Redesigning a minibinder for a DUF2914 domain

The target is a DUF2914 domain-containing protein from a hydrothermal vent metagenome.

Target sequence: MTEADDSLGKIYFFTNIRDLTGDTIIHRWIYKGKVKAEISFNIKGKRWRVWSSKNLWHTWTGQWKVEVVNQQNELLLTKIFEFRTVPLKKGTGKKNG

Starting binder: QAFQEEITPEADKKFEKFVKKILKEQEEVIKDYPEEIRKEFLKFKKKVLRYLKEAKKERRKKGKFIPAVLFLRGSKRYYVRFLQ

In silico complex, binder last:
Amino acid sequence: MTEADDSLGKIYFFTNIRDLTGDTIIHRWIYKGKVKAEISFNIKGKRWRVWSSKNLWHTWTGQWKVEVVNQQNELLLTKIFEFRTVPLKKGTGKKNG
Amino acid sequence: QAFQEEITPEADKKFEKFVKKILKEQEEVIKDYPEEIRKEFLKFKKKVLRYLKEAKKERRKKGKFIPAVLFLRGSKRYYVRFLQ
Repeated sequence: MTEADDSLGKIYFFTNIRDLTGDTIIHRWIYKGKVKAEISFNIKGKRWRVWSSKNLWHTWTGQWKVEVVNQQNELLLTKIFEFRTVPLKKGTGKKNG
Repeated sequence: QAFQEEITPEADKKFEKFVKKILKEQEEVIKDYPEEIRKEFLKFKKKVLRYLKEAKKERRKKGKFIPAVLFLRGSKRYYVRFLQ
């Protein structure tokens, strides 16, 4: 079997948090303007790594945003990515395209 | 899913190994992909490696800062394209 059996794409978002001990940091996953997940982390050290992941379905292709906010809802960072399916050359009917 | 940890030298070694392993997995997955998709992965890989390099030099980066990286794990059906 040459195709992936995984119908989900797993996306990881890692943030290294420096010198924010005591803050709450939130990863907010947004799909087409809708918040799909919020994950909160209490920062307990001067050099702290946090990550969240999300399994995406083929129906969730398109633009995603992951925001990093603090407890005061201050936006600290935004990453924007596009989640896309891979067109399979073998299955497209265009072998010399 | 979620995870958090204190960044120590040992944690950084494990994190770097984990990220590099994922990059290698993606390289194997994308070898048969259209060139456009492979080029997007190369841009992504370059950014991730730069992030690892800078995170390794954390003592030179002071003040409140949140470096970030995002990546897709081992998928034959999907890819990501960074827009920002």

Every structure and binding effect here is predicted by computation, not measured.

Round 1. Is the combination E58F, A68G and R77G harmful or helpful? On the binder's second helix, Glu58 grazes target Arg18. Ala68, on its second strand, rests against target Phe13, and loop residue Arg77 makes backbone hydrogen bonds with target Val86.

Result: Helpful, the prediction says, so this becomes the baseline, the design that later rounds modify. Phe58 lies against target Arg18 and adds a backbone bond to it. Gly68 only brushes the target, and Gly77 keeps the Val86 pairing. An aromatic ring suits arginine's flat, charged tip, but no replacement can be credited individually.

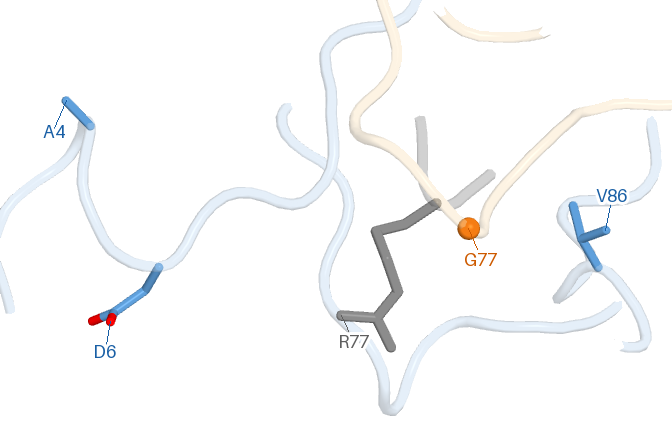
R77G near target Ala4, Asp6 and Val86, with the old side chain gray, the new one orange and target residues blue. The close-ups each come from a single predicted structure, whose polar contacts are dashed; the discussion ignores those that don't recur across predictions.

Round 2. Does F3K leave binding intact? Phe3, on the binder's first strand, pairs its backbone with target Trp51 and leans on that residue.

Result: Yes, predicted binding is essentially untouched, and the baseline stays. Lys3 keeps both interactions, probably because its long hydrocarbon stem can also lie along tryptophan.

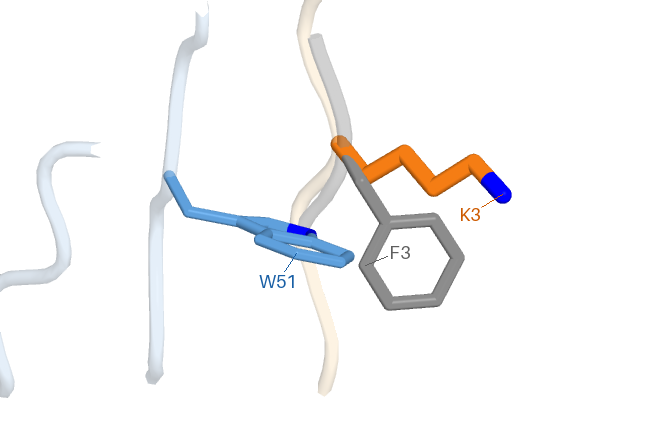
F3K beside target Trp51.

Round 3. Are F3Y, P67A and G77R together a neutral change? Binder Phe3 meets target Trp51, second-strand Pro67 pairs with and rests on target Asn16, and Gly77 pairs with target Val86.

Result: Yes, neutral in the prediction, and none is kept. All the backbone pairings survive, and Tyr3 still covers Trp51, though Ala67 loses proline's side-chain contact. Opposing effects could be hidden in the total.

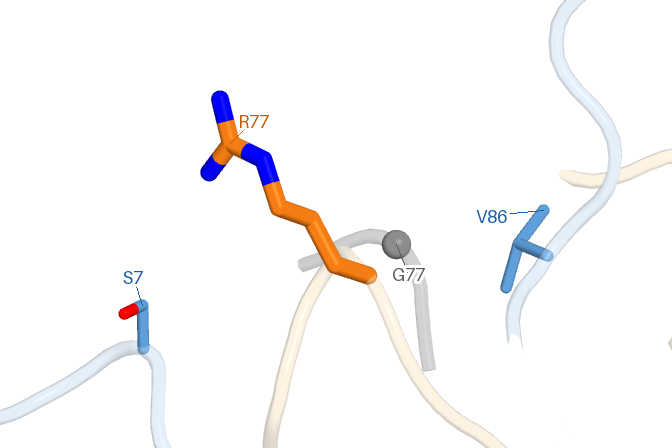
G77R near target Ser7 and Val86.

Round 4. Do F65M and Y79R improve recognition of the target? Binder Phe65 pairs with target Arg18. Tyr79, on the third strand, hydrogen-bonds to target Arg84 and lies along Arg84, Thr85 and Val86.

Result: No, predicted recognition is unaffected, and the baseline holds. Met65 contacts target Thr15, Ile17 and Val68 while binder Lys64 takes over the Arg18 pairing. Arg79 keeps its backbone bond but brings a like charge near Arg84, a cost the new hydrophobic contacts may offset.

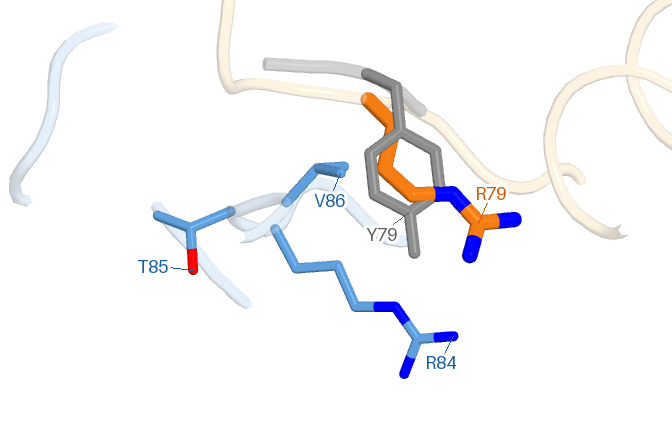
Y79R beside target Arg84, Thr85 and Val86.

Round 5. With F3H, replacing the ring that sits on target Trp51, would the binder hold on more firmly?

Result: No, about as firmly as before, by prediction, so Phe3 stays. His3 preserves the contact and the pairing, suggesting that the backbone matters more here than the particular side chain.

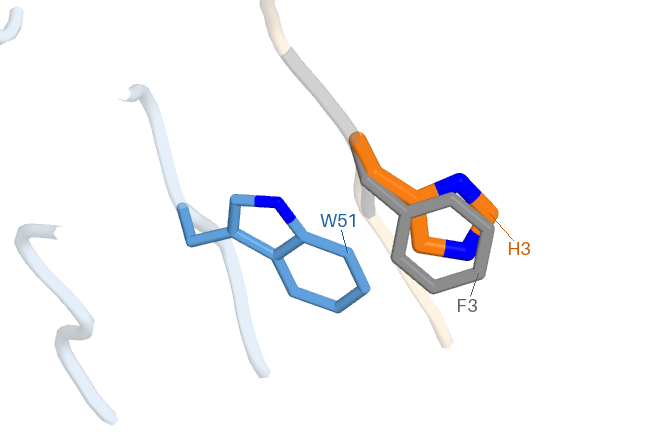
F3H beside target Trp51.

Round 6. Is the pair F71L and Q84N harmful or helpful? Second-strand Phe71 pairs with target Tyr12 and touches Tyr12 and Phe14. The binder's terminal Gln84 pairs with and rests on target Ile80.

Result: Helpful, apparently, and the predicted gain makes this the baseline. Leu71 keeps the pairing and the Phe14 contact, while Asn84 bonds to the backbone of target Thr78 and Ile80 and touches Lys79. Binder Tyr51 also settles against target Phe14 and Asn16. Leucine may leave it more room, or asparagine may anchor the tail better.

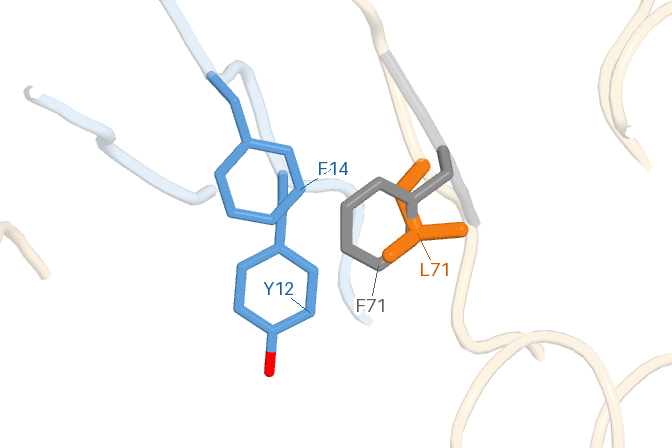
F71L beside target Tyr12 and Phe14.

Round 7. Do E6F, Y33E and R73M leave binding intact? Binder Glu6, on the first strand, touches target Trp48, and loop residue Tyr33 touches target Val86. Second-strand Arg73 pairs with target Lys10 and lies on Tyr12.

Result: No, they impair predicted binding and are dropped. Phe6 adds contact with target Gly45, but Met73 leaves Tyr12 and binder Pro34 leaves Val86. Glu33 now puts a charge against that hydrophobic valine, a plausible penalty, though not one tested alone.

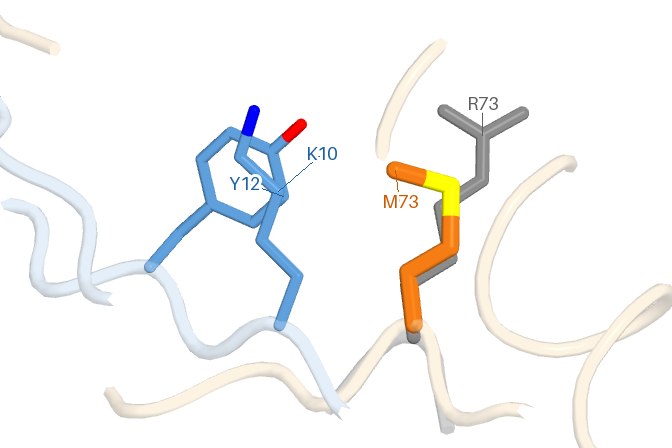
R73M beside target Lys10 and Tyr12.

Round 8. Is F3K a neutral change on this baseline, where Phe3 still lies against target Trp51?

Result: Yes, it is computed to be neutral and is not kept. Lys3 retains the contacts, and binder Glu5 also reaches Trp51 without evident benefit.

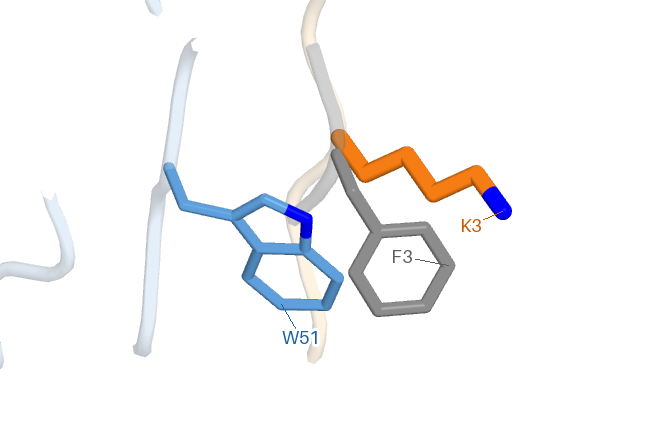
F3K next to target Trp51.

Round 9. Do E5Q, I66M and G68M improve recognition? First-strand Glu5 pairs with target Arg49 and forms a salt bridge to it. Second-strand Ile66 touches target Thr15, Ile17 and Leu76, while Gly68 makes only glancing contact.

Result: No, modelled recognition is unchanged, as is the baseline. Gln5 trades the salt bridge for a hydrogen bond, Met66 touches target Thr15 and Leu77, and Met68 reaches Phe13, Leu77 and Lys79. There seems to be room for larger side chains, but filling it brings no net gain here.

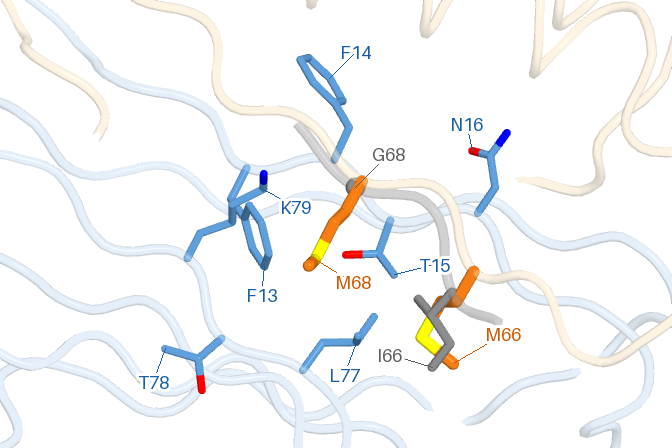
I66M and G68M near target Phe13, Thr15, Leu77 and Lys79.

Round 10. With E5A alone, removing the glutamate that bridges to target Arg49, would the binder grip more firmly?

Result: No, the predicted grip is about the same, and Glu5 stays. Ala5 keeps only the backbone pairing. The salt bridge appears dispensable, perhaps because binder Asp12 also offers Arg49 a negative charge.

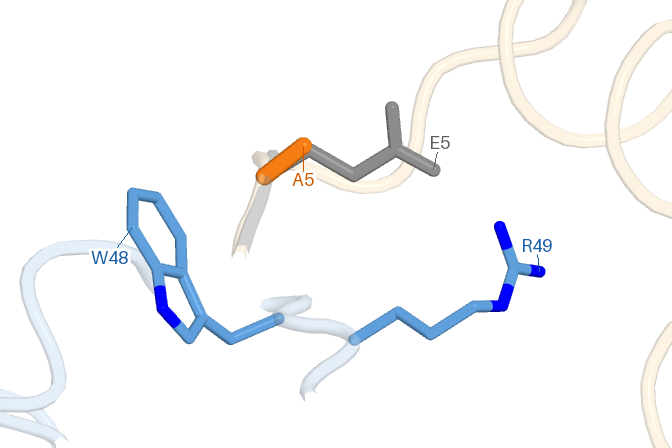
E5A beside target Trp48 and Arg49.

Round 11. Is P67A by itself harmful or helpful? Binder Pro67 pairs with target Asn16 and presses its ring against it.

Result: Helpful, in the prediction, and Ala67 enters the baseline. The pairing persists without the ring contact. Binder Tyr51 gains a bond to the Asn16 backbone, Lys61 a backbone bond with target Arg47, and Lys64 contact with target Asp19. Alanine has the backbone NH that proline lacks and may let the strand settle better. Its companions in round 3, or that earlier baseline, may have masked the benefit.

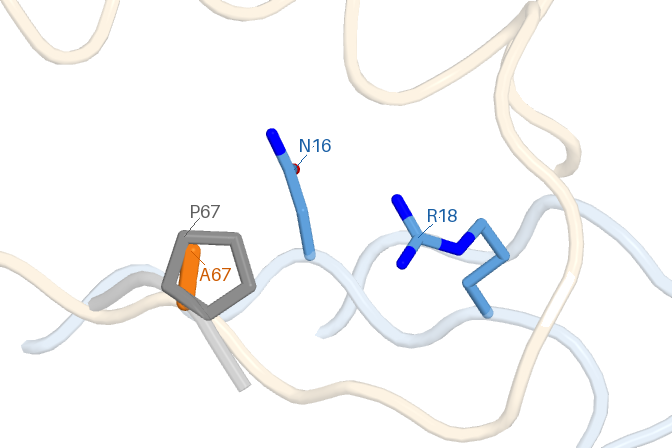
P67A beside target Asn16 and Arg18.

Round 12. Do L72Y and R73K leave binding intact? Second-strand Leu72 skims target Lys10, Ile11 and Leu56, and Arg73 lies on target Tyr12.

Result: Yes, predicted binding is essentially level, and neither is adopted. Tyr72 fits against target Gly9, Lys10, Ile11, Leu56 and Phe83 and bonds to the Leu8 backbone. However, binder Ser75 loses its own bond there and Lys73 leaves Tyr12, so gains and losses may cancel.

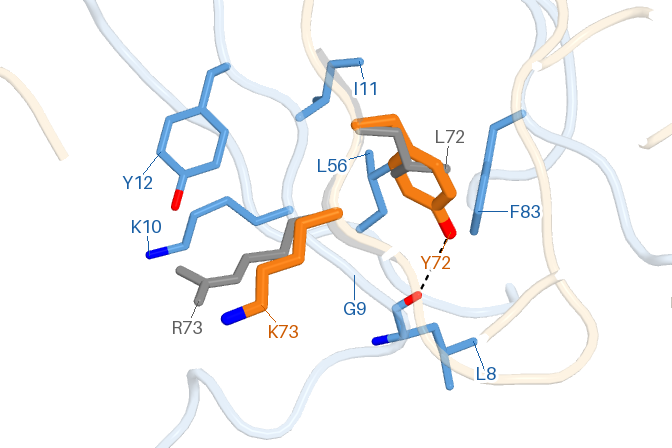
L72Y and R73K near target Leu8, Lys10, Ile11, Tyr12, Leu56 and Phe83.

Round 13. Is F3K, again replacing the ring on target Trp51, neutral now that Ala67 is present?

Result: Yes, the prediction is neutral, and the baseline stands. Lys3 once more reproduces phenylalanine's contacts.

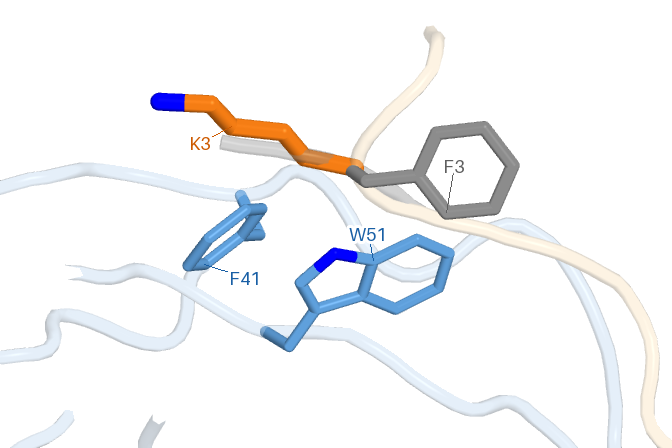
F3K near target Phe41 and Trp51.

Round 14. Do V19A, F58K and K62H improve recognition? Val19, on the binder's first helix, touches target Phe14. Phe58 covers target Asn16, Ile17 and Arg18, and loop residue Lys62 brushes target Arg18, Asp19 and Arg47.

Result: No, predicted recognition is unaffected, and none carries forward. Ala19 loses its contact and Lys58 keeps only the backbone bond to Arg18. His62 may compensate through hydrogen bonds to target Lys46 and Arg18.

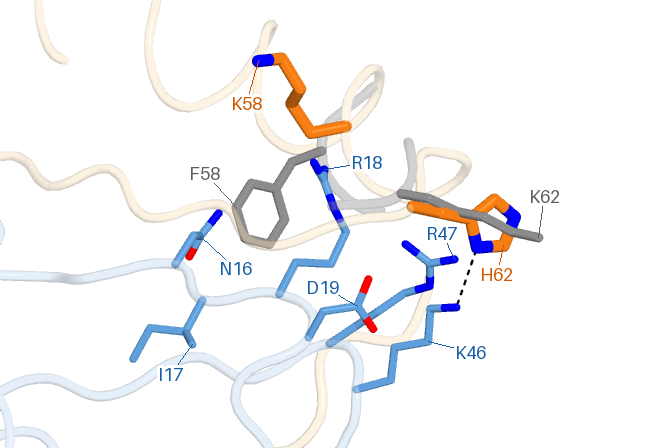
F58K and K62H near target Asn16, Ile17, Arg18, Asp19, Lys46 and Arg47.

Round 15. With Y51T, V69Y and G77M, would the binder hold on more firmly? Second-helix Tyr51 touches target Phe14 and hydrogen-bonds to Phe14 and Asn16. Second-strand Val69 pairs with and rests on Phe14, and Gly77 pairs with target Val86.

Result: No, less firmly, by prediction, so all are discarded. Tyr69 and Met77 keep their pairings, and Met77 reaches target Leu88, but Thr51 has no lasting contact. Binder Val19 and Ile22 also leave target Phe14 and Tyr12. A shortened residue 51 or a bulky residue 69 could be disrupting this aromatic patch.

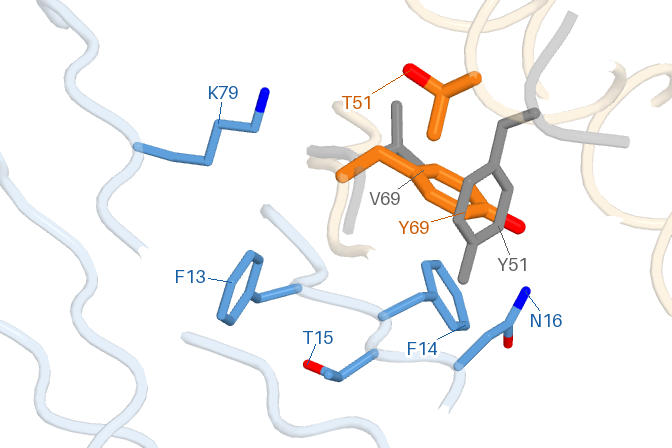
V69Y and Y51T near target Phe13, Phe14, Thr15 and Asn16.

Round 16. Is L72Y alone harmful or helpful, given leucine's light contact with target Lys10, Ile11 and Leu56?

Result: Neither, the prediction suggests, and Leu72 stays. Tyr72 nestles against target Gly9, Ile11 and Leu56 and again bonds to the Leu8 backbone as binder Ser75 lets go. It may simply swap one bond for another.

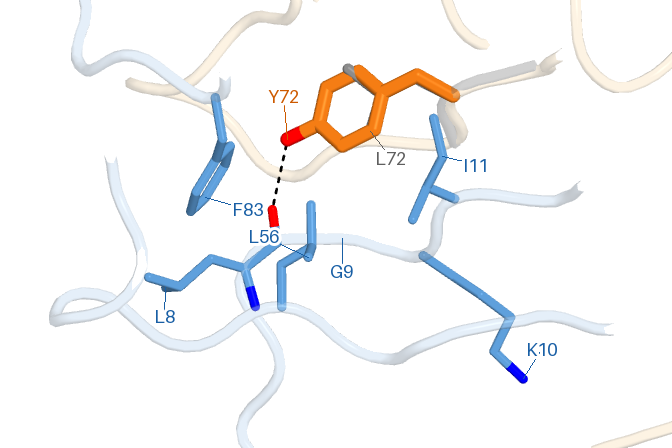
L72Y near target Leu8, Gly9, Ile11 and Leu56.

Round 17. Do F3K, R73K and G74P leave binding intact? Binder Phe3 lies on target Trp51 and Arg73 on Tyr12, while second-strand Gly74 grazes target Leu8 and Gly9.

Result: Yes, computed binding hardly moves, and the baseline remains. Lys3 keeps Trp51, Lys73 shifts its side chain from Tyr12 to Lys10, and Pro74 brushes Gly9. Binder Val19, Ile22 and Tyr51 lose contact with the aromatic patch, and the contacts do not explain why that is tolerated.

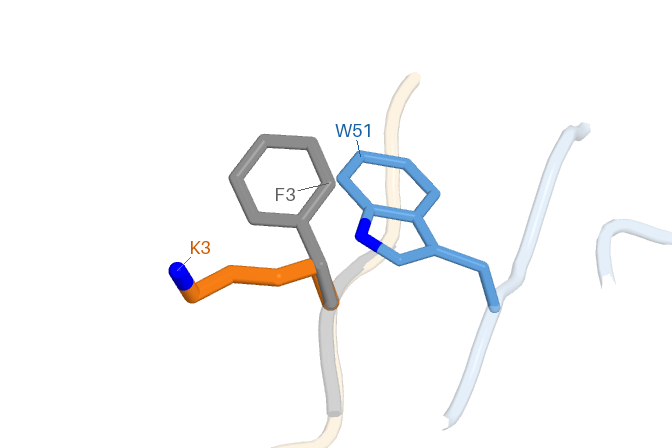
F3K against target Trp51.

Round 18. Is Y51F a neutral change? Binder Tyr51 touches target Phe14 and hydrogen-bonds to Phe14 and Asn16.

Result: Yes, it is predicted to be neutral, and Tyr51 stays. Phe51 loses the hydrogen bonds but lies against both residues, suggesting that the hydroxyl is optional when the ring remains.

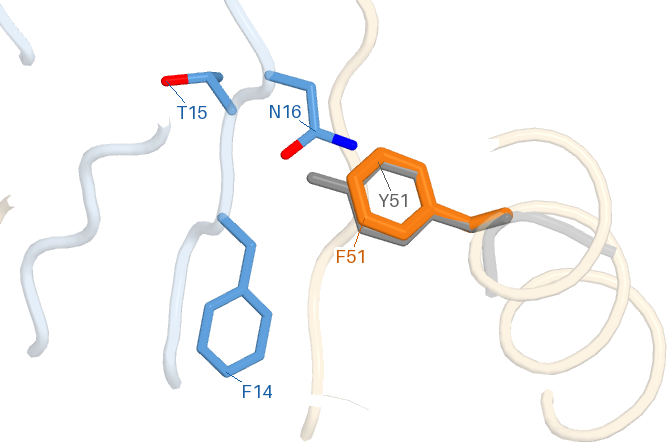
Y51F beside target Phe14, Thr15 and Asn16.

The best design is the round 11 baseline, carrying E58F, P67A, A68G, F71L, R77G and Q84N. It is predicted to bind far better than the start, with a confidently modelled interface.

Final binder: QAFQEEITPEADKKFEKFVKKILKEQEEVIKDYPEEIRKEFLKFKKKVLRYLKEAKKFRRKKGKFIAGVLLLRGSKGYYVRFLN

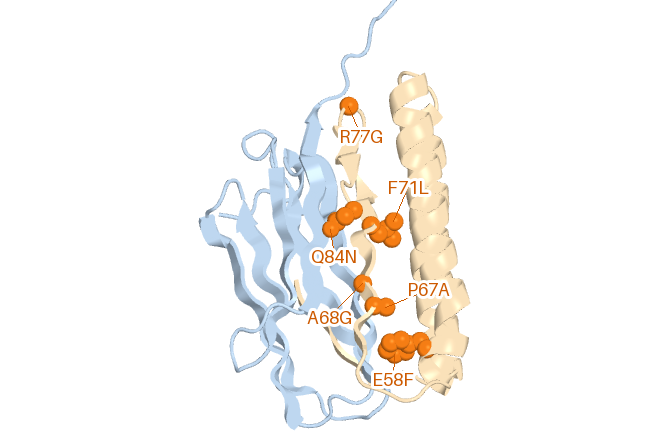
The final complex, with the target pale blue, the binder pale orange and side chains that differ from the start as orange spheres.

The predictions favor a binder that pairs its strands with the target's. Binder positions 1 to 7 run along target Arg47 to Ser53, positions 65 to 73 along Lys10 to Arg18, and positions 77 to 84 along Ile80 to Val86. Alanine is favored over proline at 67, the only gain traced to a single replacement. Positions 3 and 5 tolerate varied side chains, and extra bulk at 68 or 72 brings no clear reward.

Around target Tyr12 and Phe14, the predictions favor hydrophobic cover from binder Phe15, Phe18, Val69 and Leu71, with an aromatic ring at 51. Phe58 near target Arg18 and Asn84 near Lys79 belong to improving combinations, although neither was tested alone. The combinations to avoid are those predicted to weaken binding: a small residue at 51 with larger ones at 69 and 77, and a charge at 33, against target Val86, with hydrophobic replacements at 6 and 73.